# Nanobody mutations at the interface with a DUF3006 protein

The target is a DUF3006 domain-containing protein from Bacillota.

Target sequence: MMESAVIDRIVDGRIAVLLVGEKQEQFLFPLEDLPKGAKEGSWLLVRIEEKKLLAAKLDEAKLAEAKKRIEAKLDRLRRRGRD

Starting nanobody, numbered sequentially along the chain: QVQLVESGGGLVQAGGSLRLSCAVSGRTYKNLVVGWFRQAPGKEREFVAGILFGGPYTYVADSAKGRFTISRDNAKNSVYLQMDSLKPEDTALYYCAATLFAGAFRLGEADEYDYWGQGTQVTVSS

Computed backbone of the complex, before any changes:
């Protein structure tokens, strides 16, 4: 099962600290094991079994959701300002 | 191999402070993770705090946030748990644990740690 995660910080340019799942558990990953382009604030979908990273990819759906929320907030502000 | 020796436990009044030490011997590497766990009677072992020995990463569990601080002294190969504002519910056997970080690592999961000390007792009286 893939879980949602976010990169909280990158330590010494080599270790990524991730908050994983709904409990936001602290996981440490070697940065080299993560998808290319992963950086602080990136959302990932990860699969971890028996202390191994079996799969990881950037979570494009989370990025799209964040963009939609920002655009909706801007649209709401524009309508309110015309009232 | 890595060996761990805890010290600094004891009896203290509620509101008081203790500093636990974990002396790390054997080979130490920049990827060594050290954690403190505790186990109260009748309860499961609980993660308290963790530190990356070779880097500036620390984390303190929510139950101890704001009261406990984890630190290291690399010259002495030691990790410290400073415990302030102690409460009776902090009474437990405290363990230092360590492992060499190589892959995905769940900081708060005890079975991810390869090396363990024998523990030091902390008792907080009301």
């Amino acid at each position: 099962m893939m879980e949602s995660a976010v990169i909280d910080r990158i330590v010494d340019g080599r270790i990524a600290v991730l908050l994983v799942g709904e409990k936001q558990e602290q996981f440490l990953f070697p940065l080299e094991d993560l998808p290319k382009g992963a950086k602080e604030g990136s959302w990932l979908l990860v699969r971890i079994e028996e202390k191994k990273l079996l799969a990881a990819k950037l979570d494009e759906a989370k990025l799209a959701e964040a963009k939609k929320r920002i655009e909706a907030k801007l649209d709401r502000l524009r309508r309110r300002g015309r009232d | 191999q890595v060996q761990l020796v805890e010290s600094g436990g004891g009896l203290v009044q509620a509101g008081g402070s203790l500093r636990l030490s974990c002396a790390v011997s054997g080979r130490t590497y920049k990827n060594l993770v050290v954690g403190w766990f505790r186990q109260a009677p009748g309860k499961e072992r609980e993660f308290v705090a963790g530190i990356l020995f070779g880097g500036p990463y620390t984390y303190v569990a929510d139950s101890a946030k704001g009261r406990f601080t984890i630190s290291r002294d690399n010259a002495k190969n030691s990790v410290y748990l400073q415990m302030d504002s102690l409460k009776p519910e902090d009474t437990a056997l405290y363990y230092c644990a360590a492992t060499l970080f190589a892959g995905a690592f769940r900081l708060g999961e005890a079975d991810e740690y390869d090396y363990w000390g024998q523990g030091t007792q902390v008792t907080v009286s009301s």

All structures and binding effects here are computed, not measured, and may be mistaken.

## CDR3 along the target's Q26–P30 strand

The first design carries F101W in the binder's CDR3, where the phenylalanine rests against target I15, L28, F29 and P30. It ranks lower than the starting nanobody, which remains the working design. The variant has no reliably predicted placement, so its contacts are unknown. The larger indole may fit poorly in a nonpolar space that accommodates a phenyl ring.

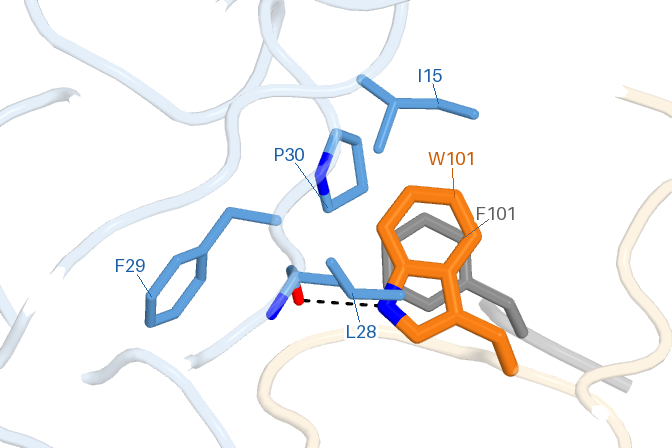
F101W beside target I15, L28, F29 and P30, with the old side chain in gray, the new one in orange and target residues in blue. Dashes in these pictures mark polar contacts in a single prediction; a bond that most other predictions lack is treated as absent in the text.

A102R+F105M changes an alanine that grazes target P30 and a phenylalanine that lies against target L28, sharing a backbone hydrogen bond with it. The ranking is essentially unchanged, and neither mutation is kept. R102 and M105 reproduce the old contacts, while gains elsewhere, including a salt bridge from binder E112 to target K51, accompany losses at binder P56 and Y57. Methionine plausibly serves because it is also nonpolar and preserves the backbone pairing.

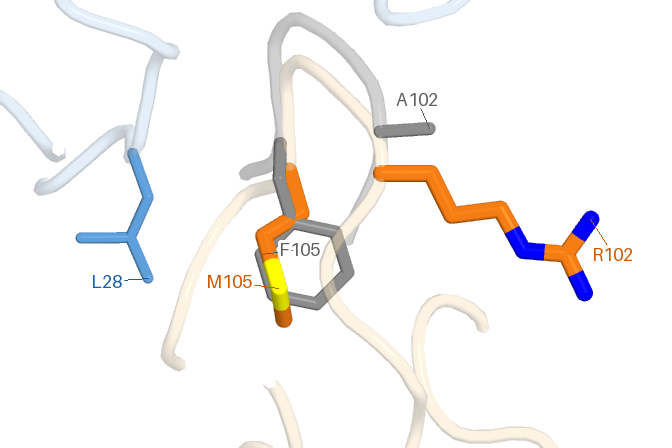
A102R+F105M, shown with target L28.

L107H replaces a leucine that contacts target Q26 and pairs with it backbone to backbone. The predicted effect is negative, and leucine stays. Where this variant would sit is uncertain. Histidine offers the same backbone groups, so its shape or polarity is the likelier cause.

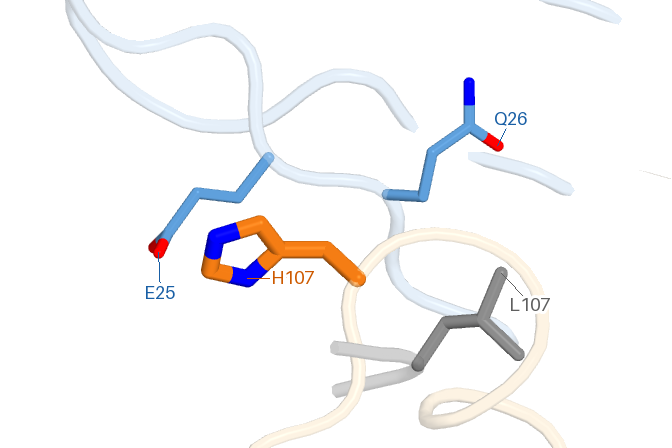
L107H next to target E25 and Q26.

## CDR1, CDR2 and CDR3 across the target's strands

G55A adds a methyl group in CDR2, at a glycine that only brushes target D12. This design comes out ahead in the prediction and becomes the working design. A55 makes light contact with target V11, D12 and R14. Such marginal contacts hardly explain the gain; alanine may instead help by limiting the loop's flexibility.

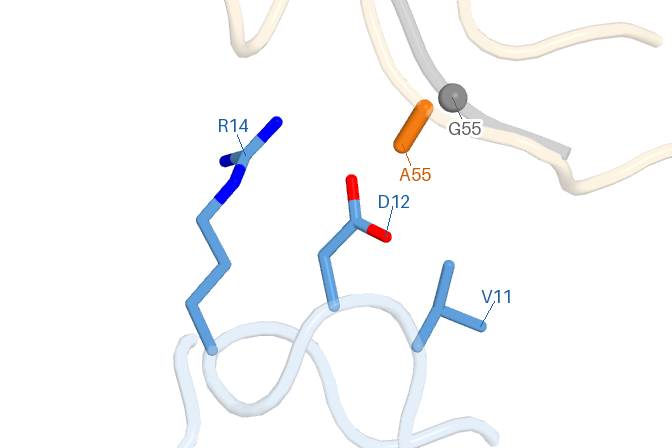
G55A near target V11, D12 and R14.

In K30R+Y59R, the original CDR1 lysine is by now only just in contact with target R14, and the CDR2 tyrosine leans on target Q26. The pair ranks far lower and is dropped. No dependable complex emerges. A further positive charge facing a surface that bears target R9 and R14 could be unfavorable, as could losing the aromatic ring, but the two mutations cannot be separated here.

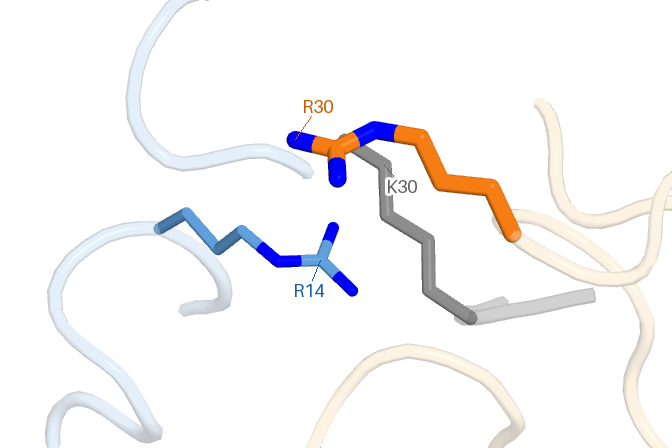
K30R, from K30R+Y59R, beside target R14.

K30E+F105Y reverses the charge of that same lysine near target R14 and adds a hydroxyl to the ring beside target L28. The predicted effect is strongly negative, so the working design stands. The variant's contacts cannot be assigned. Glutamate might be expected to attract target R14, but any such benefit appears to be outweighed by a cost at one or both positions.

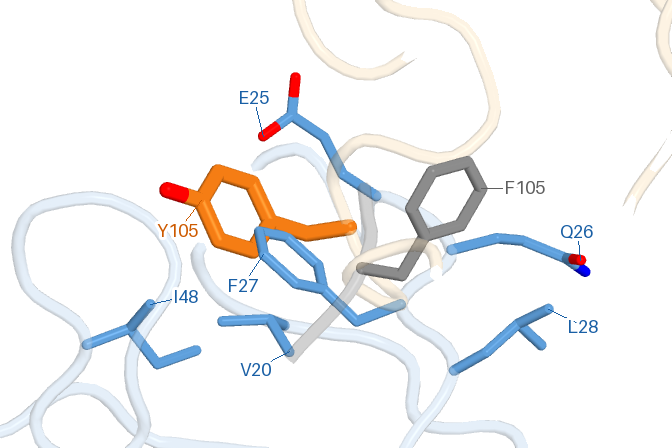
F105Y, from K30E+F105Y, among target V20, E25, Q26, F27, L28 and I48.

Y57L+L107M alters a tyrosine that covers target V11, V17 and L28 and hydrogen bonds to Q26, along with the leucine paired with that glutamine. The design falls far behind in the prediction and is set aside. Its position on the target is unresolved. Leucine may span the nonpolar patch less well than an aromatic ring, although the more flexible methionine at 107 could also contribute.

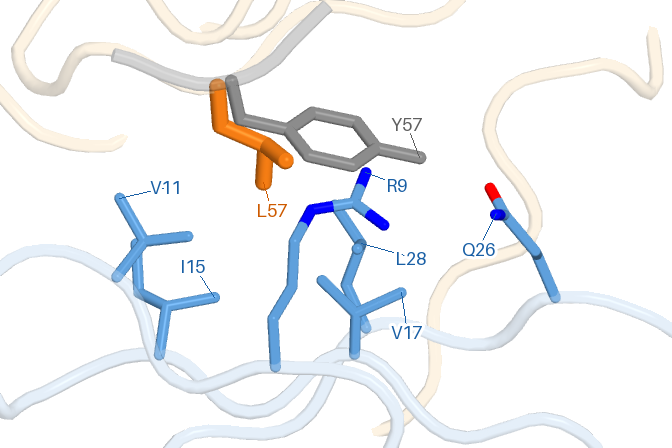
Y57L, from Y57L+L107M, with target R9, V11, I15, V17, Q26 and L28.

P56R+F105Y replaces the CDR2 proline that sits against target V11 and again the phenylalanine beside target L28. It ranks much lower, and both original residues stay. No trustworthy arrangement is predicted. Both designs containing F105Y fare poorly, which suggests that a hydroxyl is unwelcome there, but neither isolates it, and exchanging a rigid proline for a charged residue could be costly in itself.

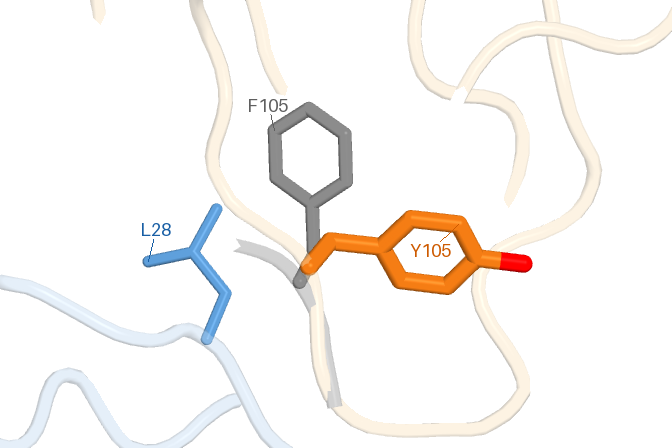
F105Y, from P56R+F105Y, beside target L28.

## The CDR3 tip and its flanks, around target F29 and K51

A55N+G103Y enlarges two small residues with only glancing contacts: the alanine near target V11, D12 and R14, and the CDR3 glycine near target L28, F29, P30 and K51. The effect on predicted binding is large and negative, and the pair is discarded. With no settled model of the complex, crowding by the tyrosine is only a guess, and the asparagine may share responsibility.

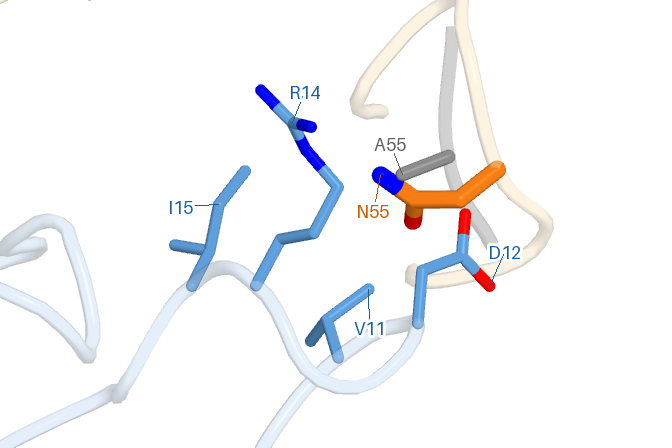
A55N, from A55N+G103Y, near target V11, D12, R14 and I15.

A104D puts a carboxylate where a methyl group meets target F29 and K51. This design comes out far behind in the prediction and is not retained. It cannot be placed with any certainty. Despite the nearby lysine, the likely problem is the cost of stripping water from a charged group next to the target's phenylalanine.

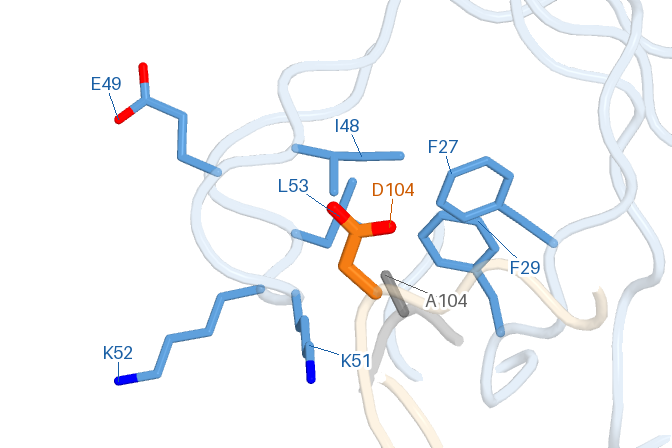
A104D among target F27, F29, I48, K51, K52 and L53.

G103V changes only the glycine that skirts target L28, F29, P30 and K51. The design ranks far lower, leaving glycine in place. The prediction offers no firm contacts for valine. Its branched side chain may lack room, or the loop may need backbone angles that glycine adopts most easily. Sparse contact does not mean that a position is free to vary.

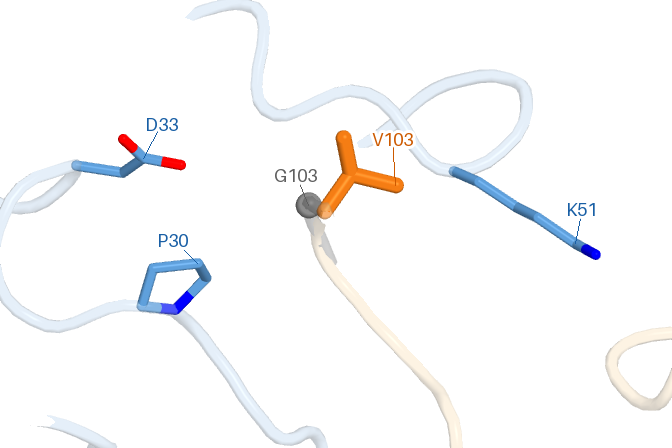
G103V near target P30, D33 and K51.

R106Y replaces an arginine that forms a salt bridge with target E25 and lies along target F27. The predicted effect is negative, and arginine is retained. The bound geometry is unclear. Tyrosine could in principle still meet the target's aromatic ring, but it has no positive charge for E25, which probably accounts for the decline.

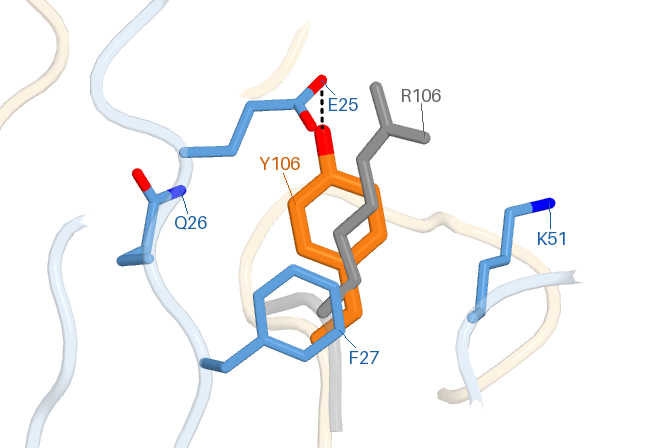
R106Y with target E25, Q26, F27 and K51.

G103N+D111E gives a polar side chain to the glycine near target P30 and lengthens an aspartate linked to target K51 by a backbone hydrogen bond. The combination ranks far below the working design and is not adopted. It yields no convincing binding mode. The result fits the apparent need for glycine seen with G103V, though the contribution of D111E is unknown.

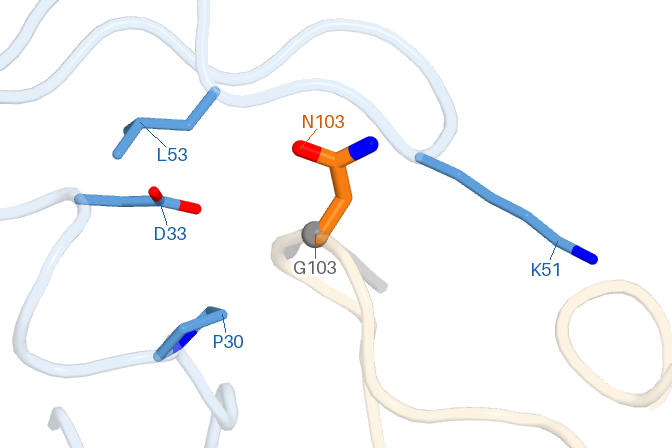
G103N, from G103N+D111E, near target P30, D33, K51 and L53.

A104P returns to the alanine that touches target F29 and K51. The design ranks higher, so A104P joins G55A in the working design. Proline keeps both contacts and also reaches target I48, K52 and L53, while binder G54 gains a backbone hydrogen bond to target R14. The compact, uncharged ring probably fills this largely nonpolar site better than alanine, without the desolvation cost of aspartate, and it may also stiffen the loop.

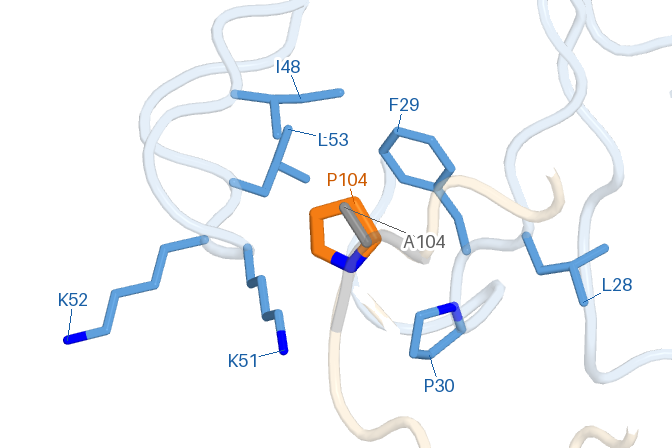
A104P among target F29, I48, K51, K52 and L53.

G103P+P104T shifts the proline one place earlier. Beforehand, the glycine lightly touches target L28, P30, D33 and K51, and the proline nestles among target F29, I48, K51, K52 and L53. The predicted effect is sharply negative, and the shift is rejected. No clear interface is obtained. Either mutation could be responsible, since one restricts a flexible backbone and the other removes a well-seated ring.

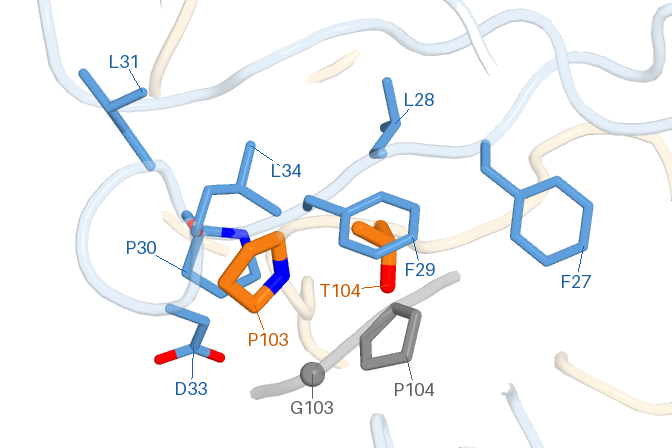
G103P+P104T with target F27, L28, F29, P30 and D33.

## The loops facing target R14, P30 and V11

K30R now appears alone, at a lysine that in the working design contacts target R14 and makes a backbone hydrogen bond to it. It comes out behind in the prediction, and lysine stays. Arginine preserves both interactions but holds its positive charge close to R14. Binder T58 also loses a backbone hydrogen bond to target R9, and binder L107 its packing against target Q26. Repulsion may contribute, though the starting nanobody's lysine also lies near this charge, so the distant losses may matter as much.

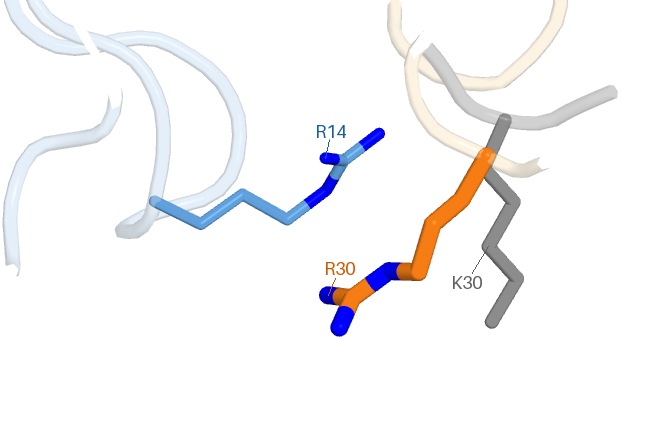
K30R beside target R14.

G103I introduces a bulky nonpolar side chain at the glycine bordering target L28, P30, D33 and K51. The design ranks far lower and is not carried forward. Its orientation on the target is indeterminate. As with valine, crowding or backbone strain is the likely cause, and having proline at 104 does not appear to relieve it.

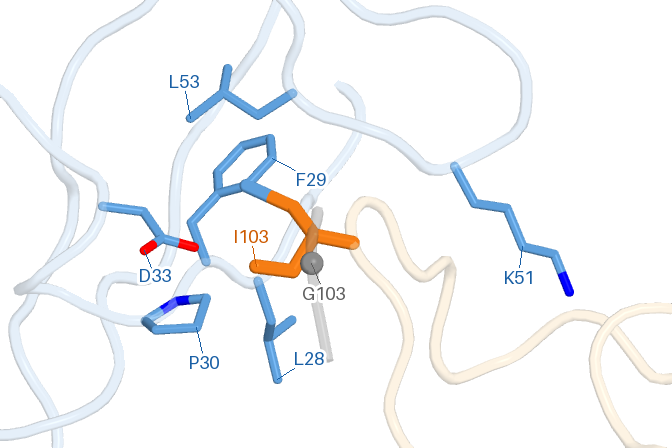
G103I among target L28, F29, P30, D33, K51 and L53.

N31G removes the side chain of a CDR1 asparagine that hydrogen bonds to target R14. The effect in the prediction is negative, so asparagine is kept. Glycine makes no persistent contact with the target. The backbone hydrogen bonds from binder K30 to target R14 and from binder T58 to target R9 also disappear, as does the packing of binder L107 against target Q26. The asparagine thus seems both to engage R14 and to help position the binder.

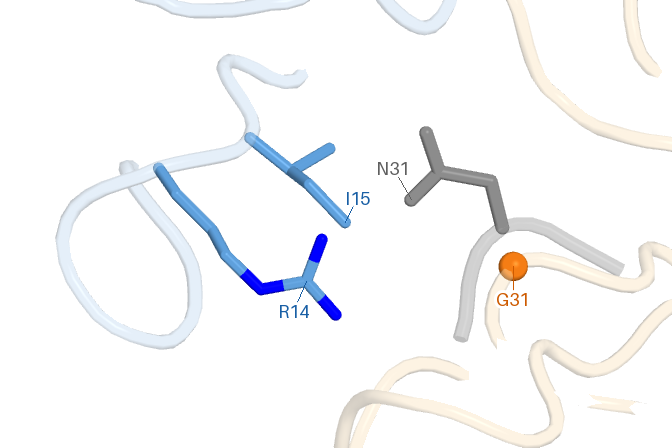
N31G near target R14 and I15.

G54S+Y57W changes two CDR2 residues. The glycine makes a backbone hydrogen bond to target R14, while the tyrosine lies across target R9, V11, V17 and L28 and hydrogen bonds to Q26. The pair comes out ahead in the prediction and enters the working design. S54 keeps the bond to R14, and W57 retains target V11, V17 and L28 but gives up R9 and Q26. Binder T58 also loses its bond to target R9. These contacts do not explain the gain. The broader indole may cover the nonpolar patch better, or serine may steady the loop, but neither mutation is tested alone.

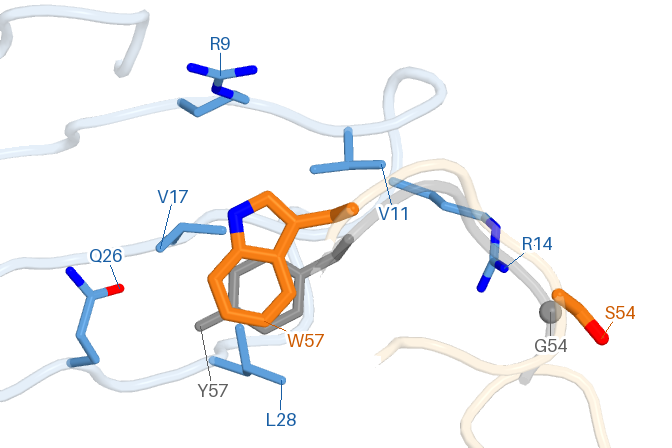
G54S+Y57W with target R9, V11, R14, V17, Q26 and L28.

## The interface as a whole

The best design overall carries G54S+G55A+Y57W+A104P. It ranks far higher than the starting nanobody, and its interface is predicted with confidence.

Final sequence: QVQLVESGGGLVQAGGSLRLSCAVSGRTYKNLVVGWFRQAPGKEREFVAGILFSAPWTYVADSAKGRFTISRDNAKNSVYLQMDSLKPEDTALYYCAATLFAGPFRLGEADEYDYWGQGTQVTVSS

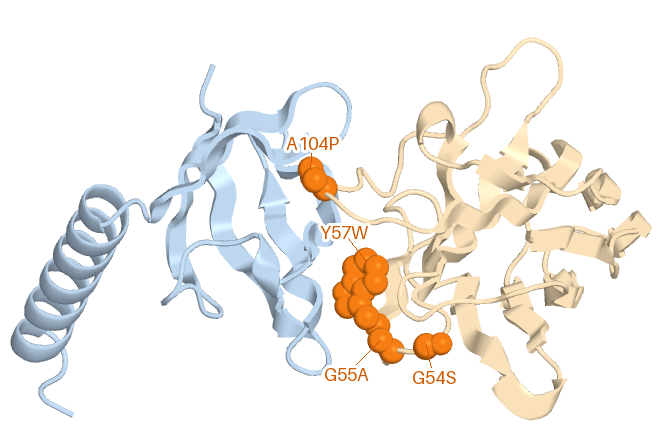
The final complex, with the target in pale blue, the binder in pale orange and side chains that differ from the start as orange spheres.

The predictions favor a CDR3 that pairs with the target's strand, through backbone hydrogen bonds from binder F105 and L107 to target L28 and Q26. Nonpolar side chains suit both positions, with methionine apparently tolerated at 105. Around this pairing, they favor phenylalanine at 101 against target I15, L28 and P30, glycine at 103, proline at 104 beside target F29, I48 and L53, and arginine at 106 opposite target E25.

In CDR2, the favored pattern is an aromatic residue at 57 over target V11, V17 and L28, preceded by small residues at 54 and 55 and the original proline at 56. Target R14 is met by hydrogen bonds from binder K30, N31 and S54.

The predictions argue most strongly against replacing the binder's glycine at 103 or placing aspartate at 104. They also disfavor tryptophan at 101, histidine at 107, arginine at 30, and removing the groups at 31 and 106 that engage target R14 and E25.